Interviewer: The target is a DUF4833 domain-containing protein: MPKKYFFLLFLNIHFITYGQENYPVPPKNSNSLFYIQHSNNFNTYVYDVNLKNSKLNTKKPIKEYRILYTKNAEVKPLTPTQKRLAYGMVLLNADDNSFKFRLAASSKLVFNLEKKNNRYKIFVNHNTTKIYLDRMFLNINGTGLSTEIKSVILYGKDYNTNKKIEIKVEDF

The starting design is a 78-residue minibinder: LAFRKNKEVFSRLVKHIRDKAKSGKTAEEIAEELYEDFDGSVPGYDDEDEAKRALTEQVRKLVASKSNDPDELIDLIK

Structure prediction before any mutation:
């Protein structure tokens, strides 16, 4: 009886560790907006405001890239497939200097680009809460191409109070 | 990825795969491209060869099916 439970305990520890902290924090710069991480590995998808000579590129306002922590933190652009199907920012609206985006993978969140105190930020609305987004964590379940996002956690600061908040998004 | 609540994204993935097959790529070639495109992130598989074999079988099923119903296709590749 005890030997059988050692195996089960080891499996439980494995699952807990996989879904826990110790994710790397990508370098931050004056153009940083937010980043996305997921439960499958430490690779990180980073979003910066795209400025040229201190001016926003209105045709491509957000620069997306990846940091491959599984490959010595190599920095690379998103692949065309990643842009089209997953982590790409899709411009929804550019009226009157209002820039709104969605992820290629989901229309559940609208990302609003805003300039405040001479710095660009992204805010999102979820239900009645408005959050200045710092990062997102995608908890992914399933295998291979048969996977789903179980939950998404938004980390940031309340738009109005500037206090740190976390928002769990179901149905992502 | 199979999103039960965002089946539009899954359908775009299926279309992407089927378009590659129509261009003449084998299921193995498509699976290798997907493996690299998602940075080796294949949930459920830590080994590269196992991940590529699982993806190949899923790709083969998606290409062979005539269904356009994302629920049927998700069940097919489970």
């Amino acid at each position: 009886m005890p030997k059988k439970y050692f195996f089960l305990l080891f499996l439980n520890i494995h699952f807990i560790t996989y879904g826990q902290e110790n994710y790397p924090v990508p370098p931050k710069n004056s153009n940083s907006l937010f980043y996305i991480q997921h439960s499958n590995n430490f690779n990180t998808y980073v979003y910066d405001v795209n400025l040229k000579n201190s001016k926003l590129n209105t045709k491509k306002p957000i620069k997306e890239y990846r940091i491959l922590y599984t490959k010595n933190a190599e920095v690379k652009p998103l692949t065309p497939t990643q842009k089209r199907l997953a982590y790409g920012m899709v411009l929804l609206n550019a009226d009157d200097n209002s820039f709104k985006f969605r992820l290629a993978a989901s229309s559940k969140l609208v990302f609003n680009l805003e300039k405040k105190n001479n710095r660009y930020k992204i805010f999102v609305n979820h239900n009645t809460t408005k959050i200045y987004l710092d990062r997102m964590f995608l908890n992914i379940n399933g295998t291979g191409l048969s996977t789903e996002i179980k939950s998404v956690i938004l980390y940031g600061k309340d738009y109005n109070t500037n206090k740190k908040i976390e928002i769990k998004v179901e149905d992502f | 990825l199979a999103f039960r609540k965002n089946k539009e994204v899954f359908s775009r993935l299926v279309k992407h795969i089927r378009d590659k097959a129509k261009s003449g790529k084998t299921a193995e070639e498509i699976a290798e491209e997907l493996y690299e495109d998602f940075d080796g992130s294949v949930p459920g598989y830590d080994d590269e060869d196992e991940a590529k074999r699982a993806l190949t079988e899923q790709v083969r099923k998606l290409v062979a099916s005539k269904s356009n119903d994302p629920d049927e296709l998700i069940d097919l590749i489970k």

Where do they meet?

Designer: The binder's first helix lies against target Arg84, Leu85 and Ala105. Its second helix and the following loop reach target Thr81, Gln82, Tyr45 and Arg66, while several binder side chains gather around Leu145 in a target loop. Every structure and outcome here comes from computation, with nothing measured in an experiment.

Interviewer: The first step swaps binder proline 43 to serine. This loop proline rests against target Asn40, Ile140 and Thr147 and shares a backbone hydrogen bond with Gly144. Keep it or drop it?

Designer: Keep it; predicted binding improves, making this the best design so far. Serine trades those contacts for a hydrogen bond to target Asn40, and binder Asp37 and Asp39 gain hydrogen bonds. A more flexible loop may let them settle.

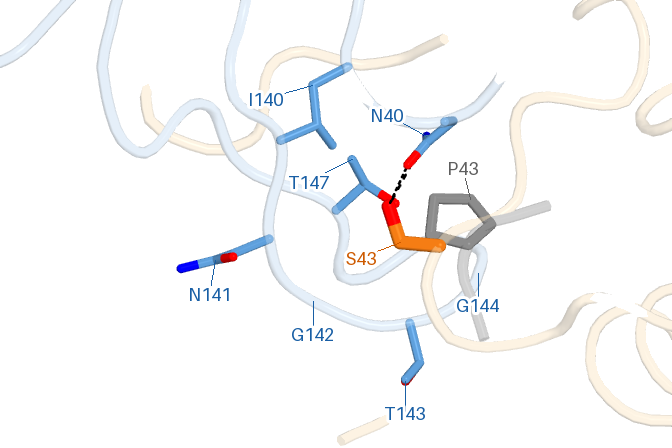
Proline 43 to serine, with the old side chain gray, the new one orange and target residues, including Asn40 and Gly144, blue. Each close-up shows one of several predicted models, with close polar atoms joined by dashes; the text goes by what most predictions agree on, which may be fewer bonds.

Interviewer: In the binder's first helix, Arg12 and His16 both hydrogen-bond to target Arg84. Should arginine 12 to glycine with histidine 16 to glutamate increase affinity?

Designer: No; no change is expected, and neither is adopted. Gly12 loses its bond, while Glu16 forms a salt bridge with target Arg84 and bonds to Thr81. Loss and gain may cancel.

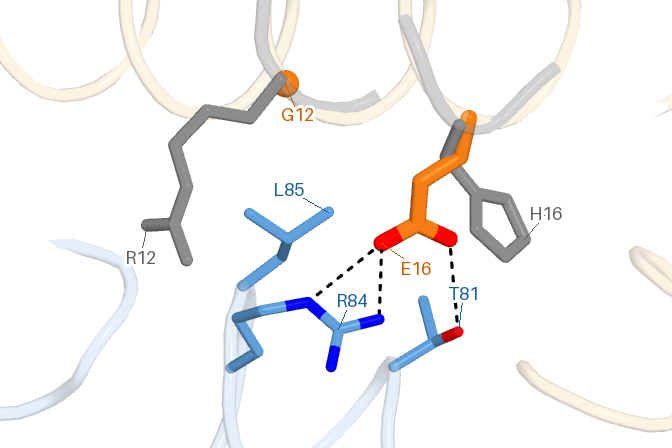
Arginine 12 to glycine and histidine 16 to glutamate, beside target Thr81, Arg84 and Leu85.

Interviewer: Binder loop residue Asp39 has a salt bridge to target Arg66 and hydrogen bonds to Tyr45 and Gln82. Binder Gln58, in the third helix, bonds to the target's Leu145 loop. Does aspartate 39 to tryptophan with glutamine 58 to isoleucine lose affinity?

Designer: Yes, a large loss is predicted, and the binder cannot be placed reliably. Both swaps remove hydrogen-bonding groups, so either could be responsible.

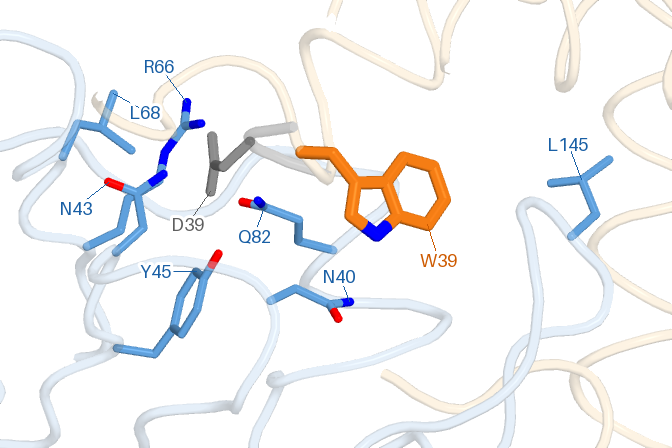
Aspartate 39 to tryptophan, laid onto the earlier pose, near target Tyr45, Arg66 and Gln82.

Interviewer: Asp37, in the binder's second helix, hydrogen-bonds to target Thr79 and Thr81. Would you keep aspartate 37 to arginine with aspartate 39 to glutamate?

Designer: Drop them; modelled binding suffers badly, leaving no trustworthy arrangement. Arginine reverses a charge and glutamate lengthens a side chain, but their effects cannot be separated.

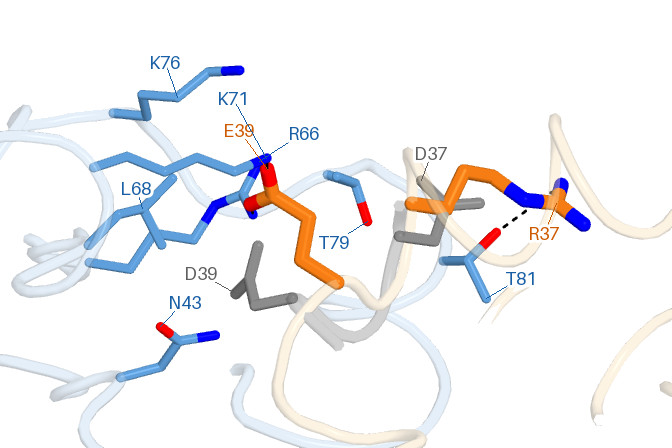
Aspartate 37 to arginine and aspartate 39 to glutamate, near target Arg66, Thr79 and Thr81.

Interviewer: Is aspartate 37 to alanine, facing those same threonines, expected to increase affinity?

Designer: No; a decrease is expected. Alanine still touches target Thr81 and keeps the backbone bond to Gln82, so the missing threonine hydrogen bonds are the likely cost.

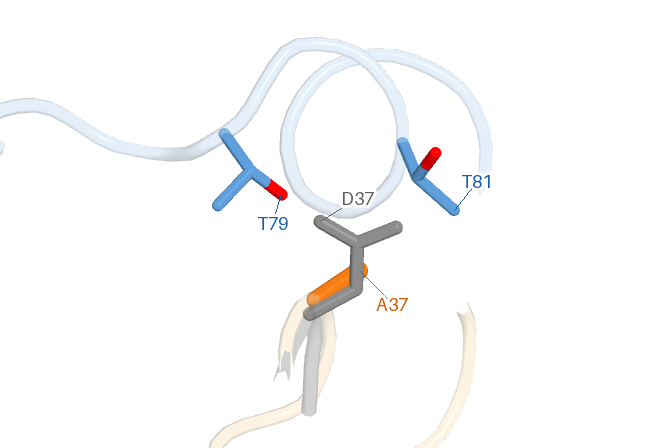
Aspartate 37 to alanine, beside target Thr79 and Thr81.

Interviewer: Binder loop residue Asn6 only grazes target Ala105. Does asparagine 6 to tyrosine lose affinity when paired with aspartate 39 to histidine, opposite target Arg66?

Designer: Yes, predicted affinity falls. Tyr6 gains contact with target Glu148 and Ile149, but His39 loses the aspartate's salt bridge and hydrogen bonds, which probably matter more.

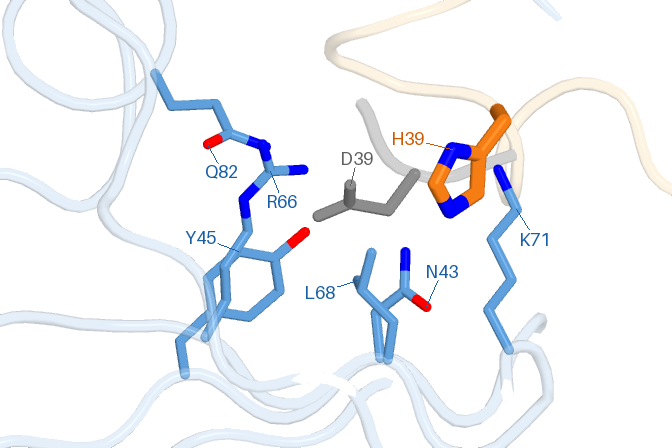
Aspartate 39 to histidine, near target Asn43, Tyr45, Arg66 and Lys71.

Interviewer: Binder His16 hydrogen-bonds to target Arg84. Would you keep histidine 16 to tyrosine?

Designer: Drop it; computed binding suffers. Tyrosine hardly reaches target Thr81 or Arg84, and binder Asp37 loses its bond to target Thr79. The larger rigid ring may fit poorly here.

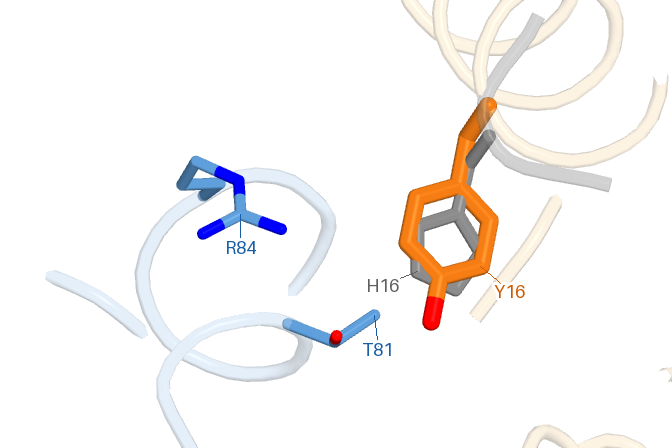
Histidine 16 to tyrosine, beside target Thr81 and Arg84.

Interviewer: In the binder's loops, Lys5 brushes target Glu148 and Ile149, and Val42 brushes target Asn40 and Gly144. Should lysine 5 to glutamine with valine 42 to leucine increase affinity?

Designer: No; it is expected to stay level, so both are left behind. Gln5 bonds to the backbone of target Ile149, and Leu42 engages target Gly144 and Thr147. Lost bonds to target Asn40 and Thr79 may offset that.

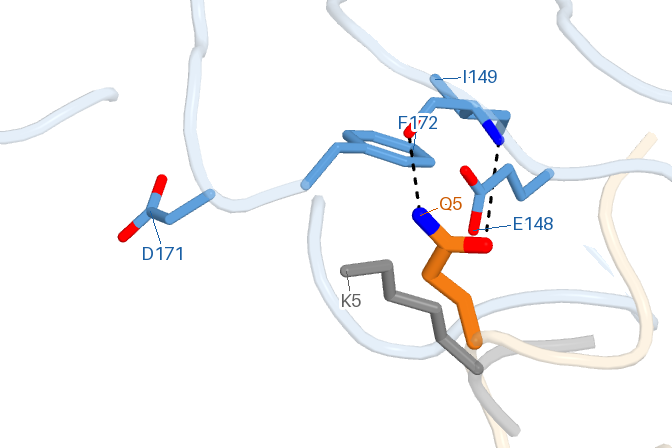
Lysine 5 to glutamine, near target Glu148, Ile149 and Asp171.

Interviewer: Does aspartate 39 to isoleucine alone, replacing the partner of target Tyr45, Arg66 and Gln82, lose affinity?

Designer: Yes, a loss is predicted. Isoleucine merely skims target Asn41 and Asn43. A hydrocarbon side chain offers neither charge nor hydrogen bonds, which this polar patch appears to need.

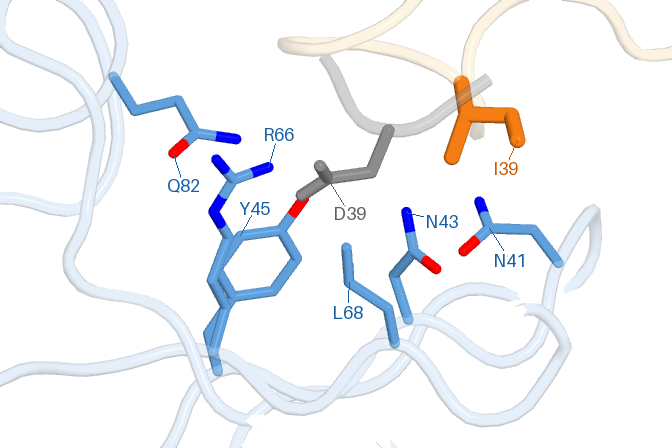
Aspartate 39 to isoleucine, near target Asn41, Asn43, Tyr45 and Arg66.

Interviewer: Binder Ser43 bonds to target Asn40, and binder Gln58 to the backbone of target Thr143 and Leu145. Keep or drop serine 43 to proline with glutamine 58 to lysine?

Designer: Keep both; predicted binding improves, and this becomes the best design so far. Proline regains its backbone bond to target Gly144, and binder Glu36 gains a salt bridge with target Arg66. Lys58 is now the only difference from the start, so it accounts for the advantage over that design, though its faint contact with target Leu145 doesn't explain why.

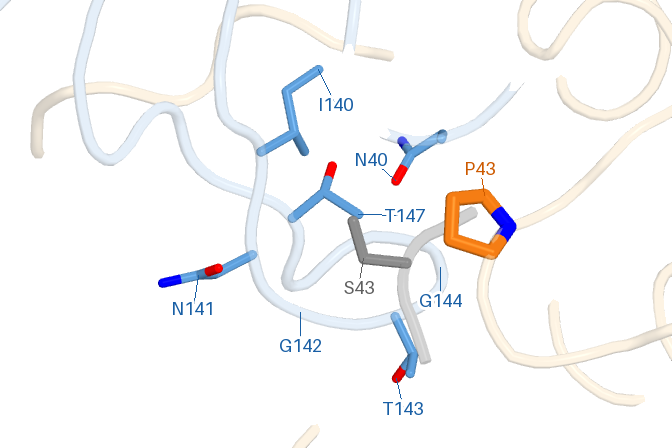
Serine 43 to proline, near target Asn40, Gly144 and Thr147.

Interviewer: Binder Lys5 now rests against target Asp171. Is lysine 5 to glutamine alone expected to increase affinity?

Designer: No change is expected, so lysine stays. Glutamine touches target Ile149 and bonds to its backbone, apparently an even trade.

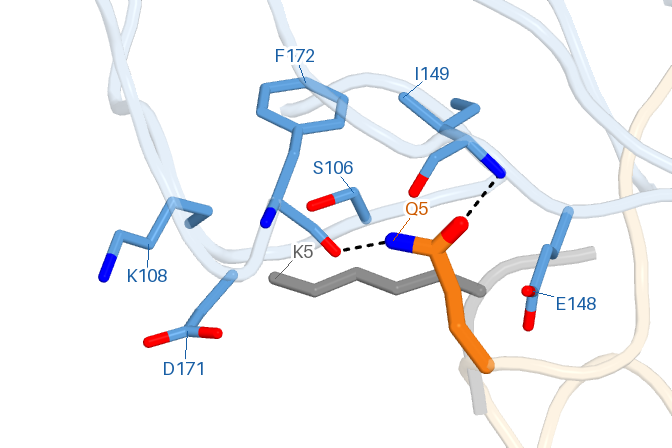
Lysine 5 to glutamine, beside target Ile149 and Asp171.

Interviewer: Binder Asp37 holds the two target threonines, while Lys58 sits at the binder's edge of contact with target Leu145. Does aspartate 37 to leucine with lysine 58 to aspartate lose affinity?

Designer: Yes, modelled affinity drops. Leu37 lies against target Thr81 and Gln82 without the threonine hydrogen bonds, echoing alanine. Asp58 makes little contact, but its reversed charge could contribute.

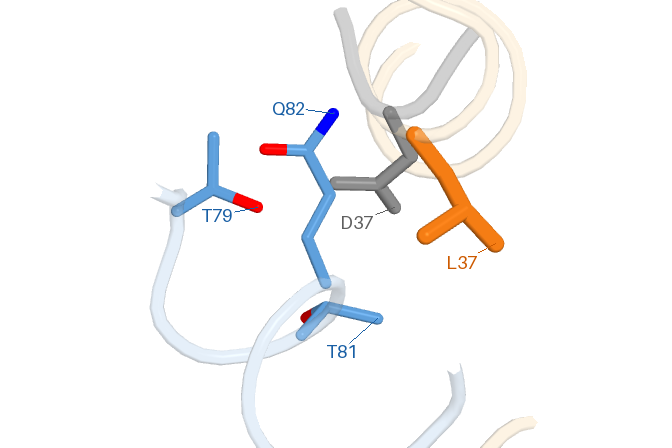
Aspartate 37 to leucine, beside target Thr79, Thr81 and Gln82.

Interviewer: Binder loop residue Arg4 lightly touches the target from Leu145 to Glu148. Would you keep arginine 4 to tyrosine with aspartate 37 to asparagine?

Designer: Either way; predicted binding doesn't shift, and the best design so far stands. Tyr4 leans on target Leu145, and Asn37 retains the bond to target Thr79. Hydrogen bonding may matter more than charge at 37, unless the tyrosine masks a loss.

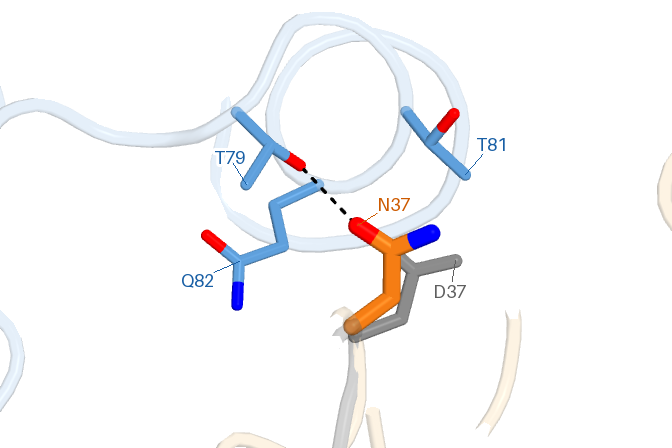
Aspartate 37 to asparagine, beside target Thr79, Thr81 and Gln82.

Interviewer: Binder Pro43 contacts target Asn40, Gly144 and Thr147. Should proline 43 to tyrosine increase affinity?

Designer: No; a decrease is expected. Tyrosine gives up those partners for target Thr143. It is probably too bulky for a spot that accepts proline and serine.

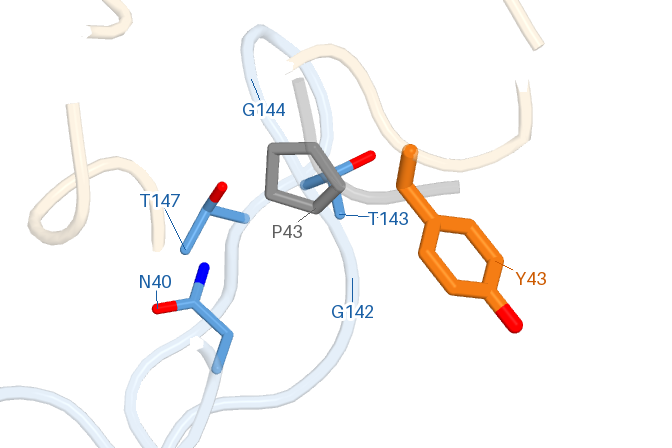
Proline 43 to tyrosine, near target Asn40, Thr143 and Gly144.

Interviewer: Binder Asp39 still pairs with target Arg66, and Ile77, in the binder's fourth helix, grazes target Leu145. Does aspartate 39 to serine with isoleucine 77 to valine lose affinity?

Designer: Yes, predicted affinity falls sharply. The binder shifts, and neither new residue keeps a lasting contact. Losing the aspartate is the likelier cause, although this pair doesn't isolate it.

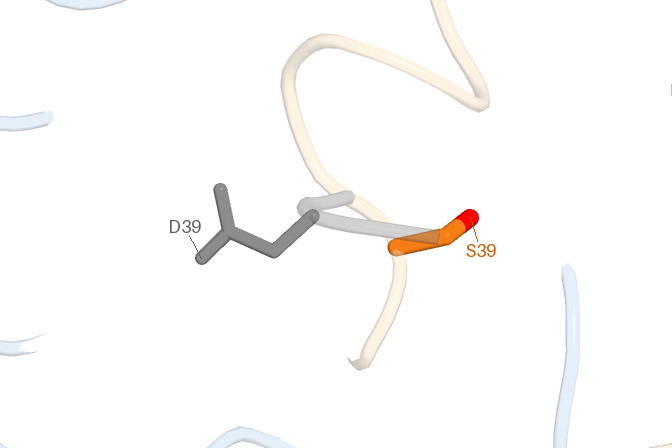
Aspartate 39 to serine, with the old binder laid onto the new pose.

Interviewer: At that same salt bridge, would you keep aspartate 39 to leucine alone?

Designer: Drop it; computed binding suffers greatly. The binder repositions, Leu39 meets target Gly144, and binder Phe38 leaves target Gly144 and Leu145. This suggests the aspartate anchors the whole arrangement.

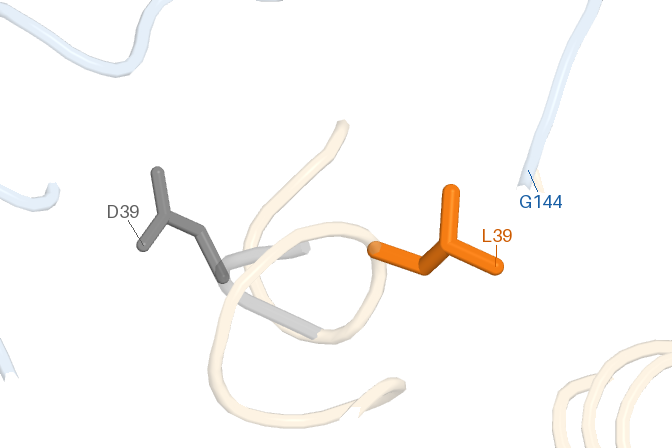
Aspartate 39 to leucine near target Gly144, with the old binder laid onto the new pose.

Interviewer: Binder His16 now bonds to target Thr81 and Arg84 and touches Leu85. Is histidine 16 to methionine expected to increase affinity?

Designer: Yes, an increase is expected, and the swap is kept. Methionine settles against target Thr81, and the backbone of binder Leu1 gains a bond to target Tyr87. A flexible chain may fit better than a ring, though the contacts don't fully explain the gain.

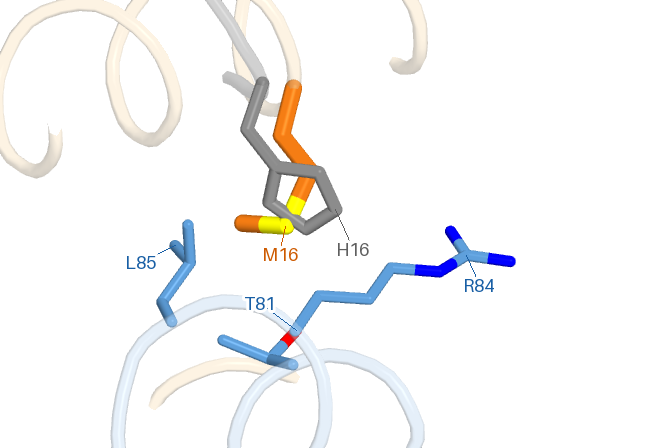
Histidine 16 to methionine, beside target Thr81, Arg84 and Leu85.

Interviewer: Which design ranks best overall?

Designer: The one carrying histidine 16 to methionine and glutamine 58 to lysine. It ranks far above the start, with a confidently predicted interface: LAFRKNKEVFSRLVKMIRDKAKSGKTAEEIAEELYEDFDGSVPGYDDEDEAKRALTEKVRKLVASKSNDPDELIDLIK

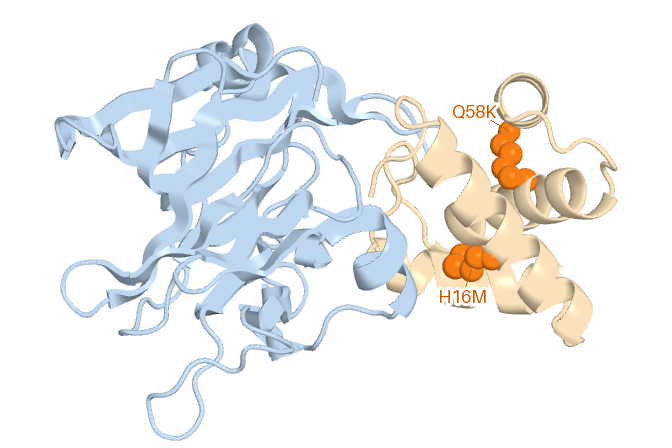
The final complex, with the target pale blue, the binder pale orange and binder Met16 and Lys58 as orange spheres.

Interviewer: What does this target want from a binder?

Designer: Above all, the predictions favor aspartate at binder position 39, meeting target Arg66, Tyr45 and Gln82. Every variant replacing it fares worse. At 37 they favor a short hydrogen-bonding side chain facing target Thr79 and Thr81: aspartate, or possibly asparagine.

They also favor compact proline or serine at binder position 43, methionine at 16 and lysine at 58. In the final model, binder Phe3, Leu34, Phe38, Leu55 and Ile77 form a hydrophobic cluster around target Leu145, though these swaps scarcely test it.

The predictions argue against tyrosine at binder positions 16 and 43, and against trading the polar contacts at 37 or 39 for nonpolar side chains.